Side-chain changes in a minibinder against a Uma2 family endonuclease

A lone tyrosine lies among isoleucines and methionines in the site addressed here, on a Uma2 family endonuclease from Bacillota. Nothing was measured at the bench: structures and binding outcomes alike are computed.

Target sequence: MLSPDSSKRYTYADYLSWESEDKWELIEGVPYCMTPPPSTRHQQLVRELLIEFGSFLRNKKCQVFIAPFDVCLPDQKNEKQDEVTTVVQPDLVVICDPNKINQKGCFGTPDLIVEVISPSTASQDYIRKMELYEKHGVKEYWIVQPTDEIVMVFKLMSGSFGKPDIYDKQSIIKVSMIDNLEINLENVFIDNV

Starting binder, 63 residues: MTERQEQELEIYLLFMTFTFREFQKAILESGFKDLKKIKKEYKYFKRAFKEFKDNFIKYVLLQ

Predicted structure:
Amino acid sequence: MLSPDSSKRYTYADYLSWESEDKWELIEGVPYCMTPPPSTRHQQLVRELLIEFGSFLRNKKCQVFIAPFDVCLPDQKNEKQDEVTTVVQPDLVVICDPNKINQKGCFGTPDLIVEVISPSTASQDYIRKMELYEKHGVKEYWIVQPTDEIVMVFKLMSGSFGKPDIYDKQSIIKVSMIDNLEINLENVFIDNV
Amino acid sequence: MTERQEQELEIYLLFMTFTFREFQKAILESGFKDLKKIKKEYKYFKRAFKEFKDNFIKYVLLQ
Repeated sequence: MLSPDSSKRYTYADYLSWESEDKWELIEGVPYCMTPPPSTRHQQLVRELLIEFGSFLRNKKCQVFIAPFDVCLPDQKNEKQDEVTTVVQPDLVVICDPNKINQKGCFGTPDLIVEVISPSTASQDYIRKMELYEKHGVKEYWIVQPTDEIVMVFKLMSGSFGKPDIYDKQSIIKVSMIDNLEINLENVFIDNV
Repeated sequence: MTERQEQELEIYLLFMTFTFREFQKAILESGFKDLKKIKKEYKYFKRAFKEFKDNFIKYVLLQ
């Protein structure tokens, strides 16, 4: 199949068979195209976040990954990975359960997800993702706005996200699900090239 | 207004301000000369503004 048809419902097995130049995600069987390619600024921000998380997490239980990296979110405990209907590629993900990591990526809910937004993406897509990550039990969901240098943080409390915390470049974020990890956003929001 | 509606408005607002800033940059960086980029960024801003406006009216002004 050259590219998926939005009127059809797909699984991860279908997703793996696609031969498209475009990158895709699946959300509850529905394909969403991930275009355009990331900008230099997007790459800089993901790089600096990776350094902040990665340097702290070295030799620790939790691991950090960056896109491209498949995250399969099963709806049921006994669901096989090939049957999963939700596959996302977050810009950065932290996974604290090593049993969820395999040769294809992540199978199961990661603990923390970061996404850096682009102007071409609709805000409704990020509302959909907020609801998806809440449903699957993601503990922290970060939305990074690269131009005004803002990080919006949703934290899972008793099964739902609360009011988001908003941080600017001058802020230090205490990563609540990782003991003693603080992210100084001045280290993330470095000068643009 | 429900907590969910408030969360949605925060995201709509984030995108509206972001896309406006990218549109503004497109104008200022080229001195109004890169009309292809300016029109593209305007399209993104227009969509984000409409999404915020429609839901702000529904959730806040019509309450």

Residues numbered above 100 are the target's, and the others named here are the binder's. The binder's first helix lays Ile11, Leu14 and Phe15 on a hydrophobic patch that includes the tyrosine, Tyr126, with salt bridges from Arg4 and Arg21 on either side. Its second helix meets the target between Pro119 and Ser123. Each candidate derives from the incumbent, the best design so far, which is initially the starting binder.

The predicted affinity conferred by E10P falls far below the incumbent's. Glu10 rests against target Pro164, whereas the candidate cannot be placed reliably. Proline lacks a backbone amide hydrogen and probably disrupts the first helix.

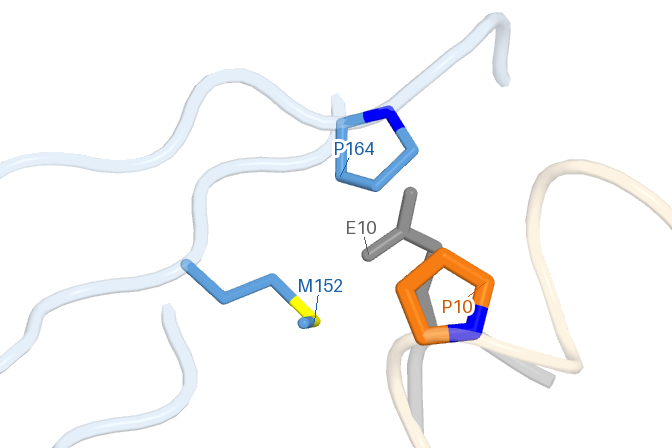
E10P is overlaid on the earlier pose near Met152 and Pro164, with the old side chain gray, the new one orange and target residues blue. Here and below, any dashes link polar atoms that lie close in one sampled model; the description keeps to bonds found in a majority of the models.

The I11A+R21K candidate is predicted to engage the target far less strongly than the incumbent. Ile11 nestles among target Tyr126, Ile127, Met130, Ile143 and Phe154, and Arg21 pairs with Asp148. No dependable pose emerges. Alanine would leave a hydrophobic gap and lysine would alter the salt bridge's geometry, but their effects are not separated.

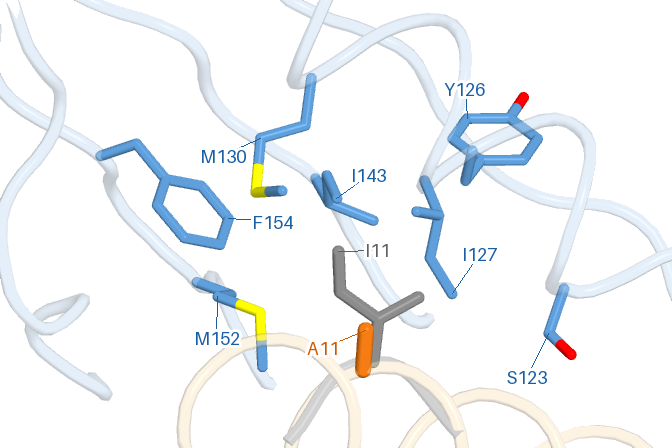
I11A is overlaid on the earlier pose among target Tyr126, Ile127, Met130, Ile143 and Phe154.

With E3Q+L14F in place, modelled binding is worse than the incumbent's. Gln3 turns a glancing contact into a hydrogen bond with the backbone of target Phe161. Phe14 keeps leucine's partners, Ile117, Ile143, Gln145, Ile150 and Met152, so the contacts do not explain the loss.

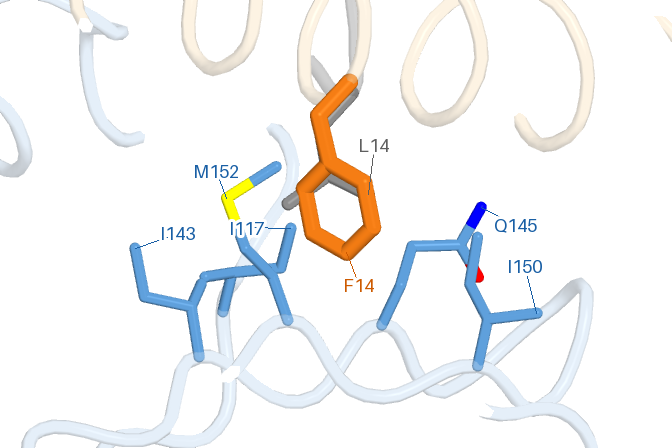
L14F is shown with target Ile117, Ile143, Gln145, Ile150 and Met152.

Against the incumbent, R4W+Q7Y loses heavily on predicted affinity. Arg4 forms salt bridges with target Glu131 and Glu134, while Gln7 hydrogen-bonds to the backbone of Phe161 and Gly162. The candidate's placement is uncertain; plausibly, bulky uncharged rings cannot reproduce these polar links.

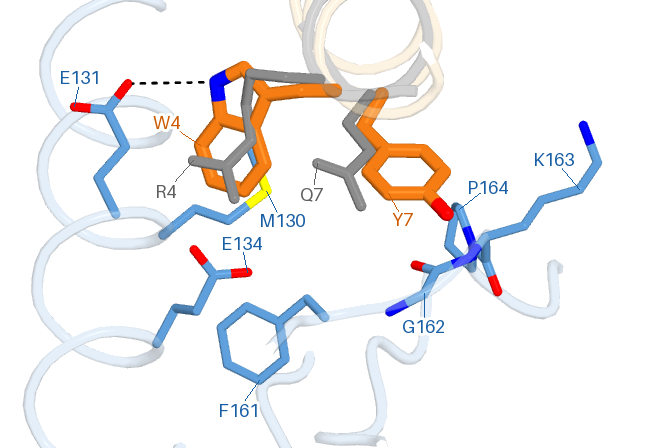
R4W+Q7Y is shown with target Met130, Glu131, Glu134, Phe161 and Gly162.

For R21E, the predicted consequence is much weaker binding. Arg21 lies against target Thr147 and pairs with Asp148, and the glutamate candidate finds no convincing pose. Reversing the charge probably replaces attraction with repulsion.

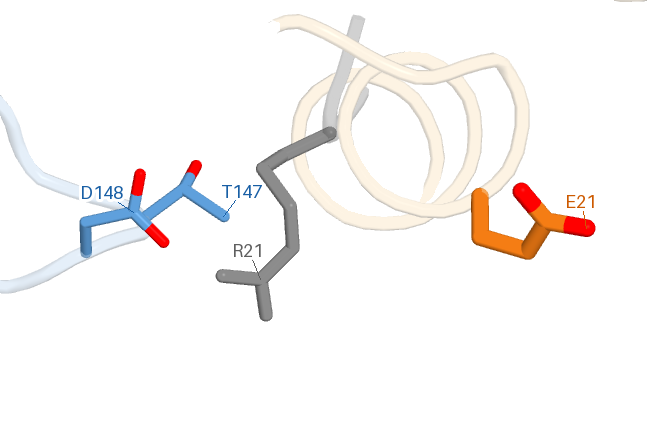
R21E is overlaid on the earlier pose beside target Thr147 and Asp148.

The computed affinity of E10S+E22K trails the incumbent's. Ser10 loses the contact with target Pro164. Glu22 touches Pro119 and hydrogen-bonds to Thr147, but Lys22 instead forms a salt bridge with Glu134 and a hydrogen bond with Ser160. These new bonds belong to a different pose, apparently a less favorable one.

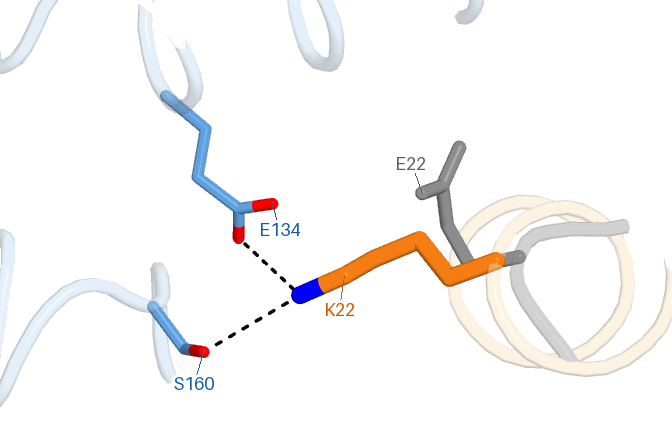
E22K is shown near target Glu134 and Ser160, with the old binder overlaid on the new pose.

The R21Y+Y44W candidate is expected to bind far less strongly than the incumbent. It has no trustworthy pose. Tyr21 removes the charge facing target Asp148, while Trp44 enlarges a second-helix residue that sits on Pro119 and Ser120. The lost salt bridge is a likely contributor, although tryptophan may also matter.

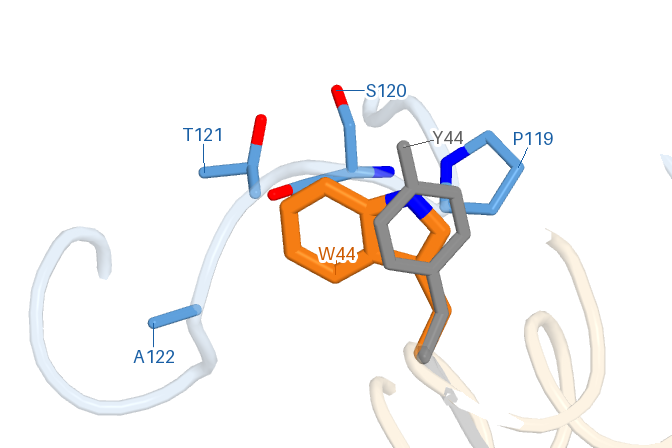
Y44W is overlaid on the earlier pose beside target Pro119, Ser120, Thr121 and Ala122.

With E22P in place, predicted engagement is far worse than the incumbent's. Pro22 keeps neither the contact with target Pro119 nor the hydrogen bond to Thr147, and binder Phe15 loses Thr121. Binder Thr17 gains hydrogen bonds to Gln145 and Asp148, which seemingly cannot offset these losses and the likely strain on the helix.

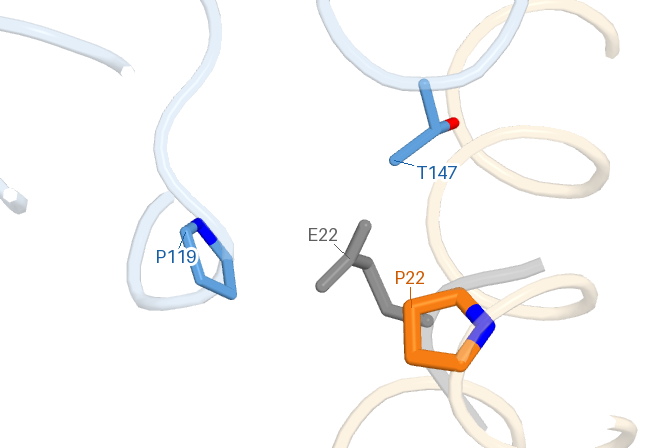
E22P is shown with target Pro119 and Thr147.

Against the incumbent, L14W+E22Y loses by a wide margin on modelled affinity. The complex is not resolved with confidence. Tryptophan may overfill leucine's place beside target Ile143, Ile150 and Met152, and tyrosine may fail to replace glutamate's bond to Thr147.

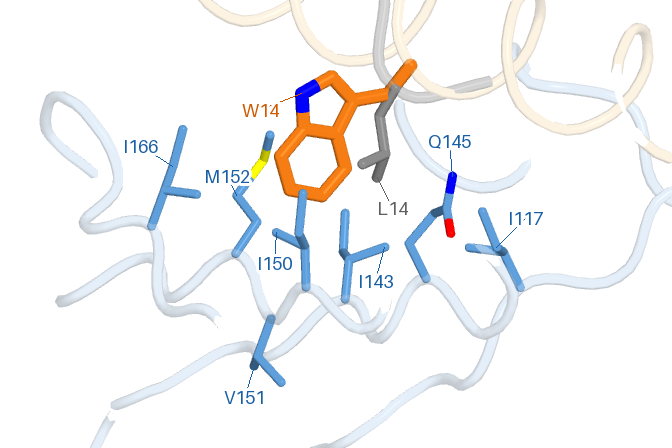
L14W is shown with target Ile117, Ile143, Gln145, Ile150 and Met152.

For I11F+T17Y, the computed consequence is a steep fall in binding. Ile11 occupies the hydrophobic patch, while Thr17 only grazes target Gln145 and Asp148. Either new ring could crowd the interface, but without a reliable pose this remains conjecture. The starting binder is still the incumbent.

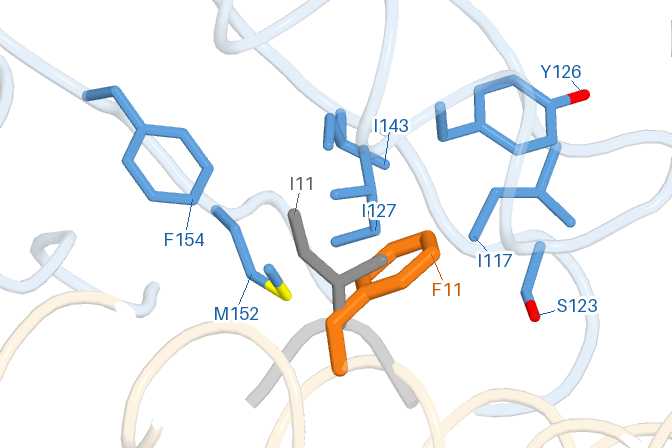
I11F is shown with target Tyr126, Ile127, Ile143, Met152 and Phe154.

The predicted affinity conferred by Y12H+F15T exceeds the incumbent's. His12 stays against target Ser123 and Ile127, hydrogen-bonding to Ser123 where tyrosine bonds to Gln124. Phe15 spans Ile117, Thr121, Ala122, Ser123 and Tyr126, of which Thr15 retains only Ser123. Binder Thr17 gains hydrogen bonds to Gln145 and Asp148, while Glu10, Leu14 and Glu22 lose Pro164, Ile143 and Pro119, respectively. Smaller side chains may let the helix settle more favorably, though neither can be credited alone. Both changes are carried forward.

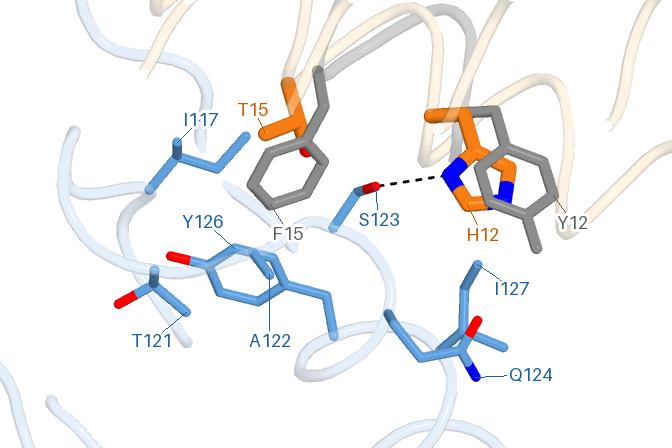
Y12H+F15T is shown with target Ile117, Ser123, Gln124, Tyr126 and Ile127.

The F18E candidate is predicted to engage the target about as strongly as the incumbent. Phe18 covers target Ile117 to Pro119 and Gln145 to Thr147. Glutamate gives up Ser118 and Pro119 but hydrogen-bonds to the side chain and backbone of Thr147. Binder Thr19 and Glu22 pick up Pro119, and Thr17 loses its bond to Asp148. Gains and losses appear to cancel, and the change is not kept.

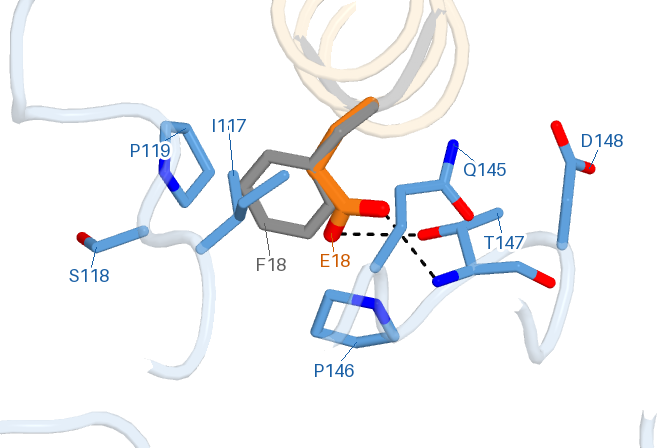
F18E is shown with target Ile117, Pro119, Gln145, Thr147 and Asp148.

With F18N in place, modelled binding is better than the incumbent's. Asn18 also relinquishes target Ser118 and Pro119, retains Ile117, Gln145 and Pro146, and hydrogen-bonds to Thr147. Binder Glu3, Thr19 and Glu22 gain contacts with Lys163, Pro119 and Thr147, respectively. A neutral amide may suit this loop because, unlike glutamate, it bonds without bringing negative charge near Asp148. This candidate becomes the incumbent.

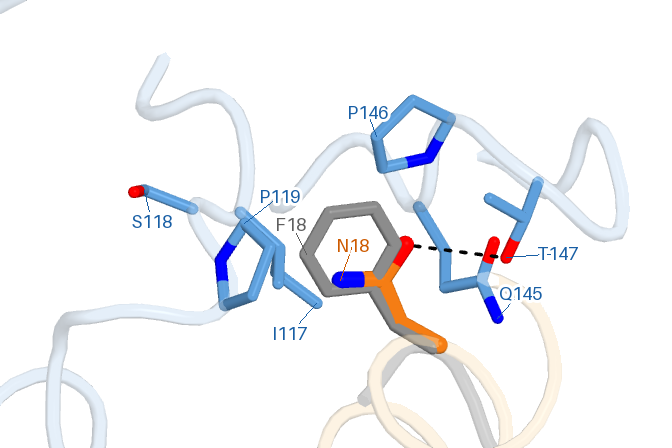
F18N is shown with target Ile117, Pro119, Gln145, Pro146 and Thr147.

Against the incumbent, T15S+E51T roughly ties on predicted affinity. Ser15 touches target Ser123 as threonine does. On the second helix, Glu51 hydrogen-bonds to Ser123 and to the backbone there and at Gln124, whereas Thr51 hardly reaches Ser123. Binder Glu3 and Glu6 lose Lys163, while Glu10 gains Met152 and Ile11 gains Tyr126, perhaps in compensation. Neither change is retained.

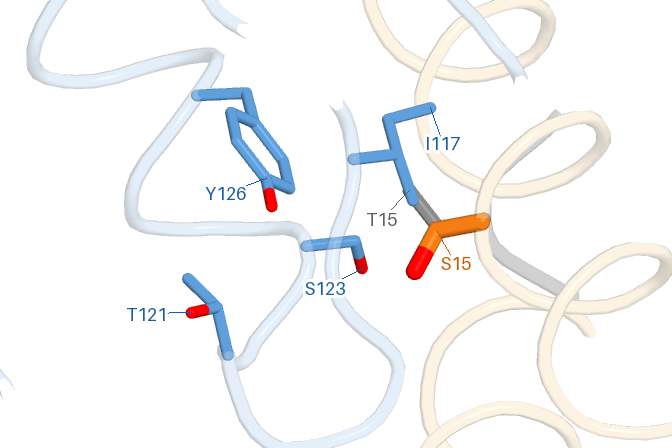
T15S is shown with target Ile117, Thr121, Ser123 and Tyr126.

For K25Q, the expectation is that binding roughly holds. Lys25 merely brushes target Asn192, and glutamine has no lasting partner, which suggests a peripheral position. Binder Glu3 and Glu6 again lose Lys163 at little apparent cost. The incumbent stays.

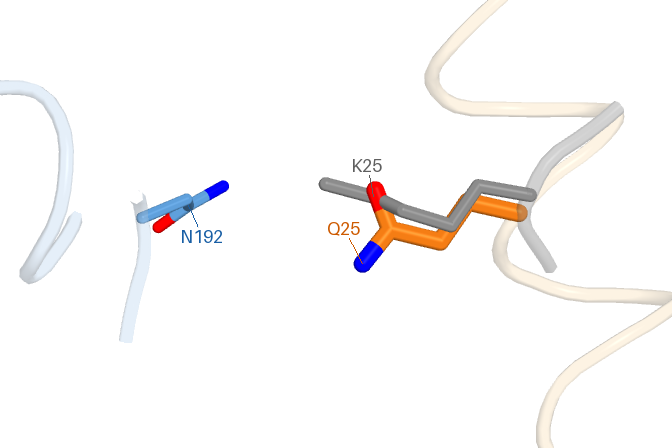
K25Q is shown with target Asn192.

The computed affinity conferred by T15V+T19N surpasses the incumbent's. Valine replaces threonine's hydroxyl with a methyl group and reaches target Ile117 and Tyr126 as well as Ser123. Asn19 keeps the contact with Pro119 and adds a hydrogen bond to its backbone. Binder Leu14 gains Ile117, Asn18 trades Pro146 for packing and a backbone bond at Thr147, and Thr17 loses its bond to Asp148. Better hydrophobic packing and the added loop bonds may both contribute, and both changes are kept.

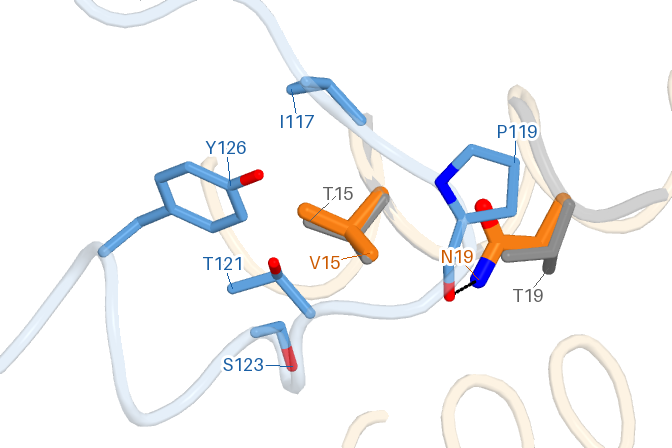
T15V+T19N is shown with target Ile117, Pro119, Thr121, Ser123 and Tyr126.

The best design overall is Y12H+F15V+F18N+T19N. It is predicted to bind far better than the starting binder, and its interface is modelled with confidence.

Final sequence: MTERQEQELEIHLLVMTNNFREFQKAILESGFKDLKKIKKEYKYFKRAFKEFKDNFIKYVLLQ

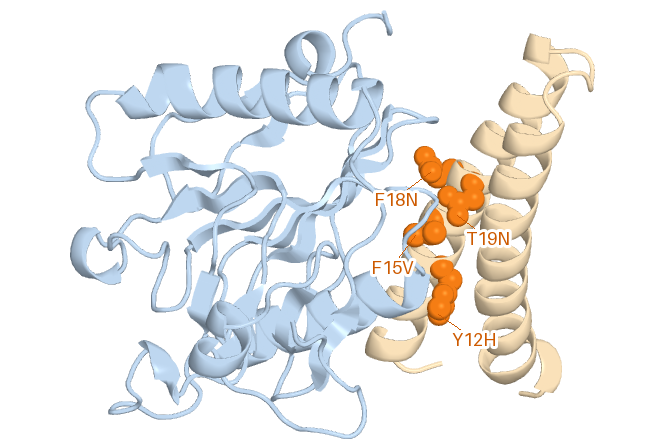
The whole final complex is shown with the target pale blue, the binder pale orange and side chains that differ from the start as orange spheres.

The predictions favor a helix that presents moderately sized aliphatic residues, Ile11, Leu14 and Val15, to the target's hydrophobic patch. Around them they favor compact hydrogen-bonding groups: His12 for target Ser123, Thr17 for Gln145, Asn18 for Thr147 and Asn19 for the Pro119 backbone. Of these, only Asn18 is supported by an isolated change. At the flanks, the favored design keeps Arg4 facing Glu131 and Glu134, Gln7 on the backbone of Phe161 and Gly162, Arg21 facing Asp148 and Glu22 beside Thr147. Tyr44, Arg47 and Glu51 support the interface from the second helix, though Glu51 appears replaceable. The predictions disfavor proline in the first helix and negative charge at position 21. On the weaker evidence of paired changes, they also disfavor alanine at 11, lysine at 22 and aromatic replacements at 4, 7, 11, 14, 17, 21 and 22.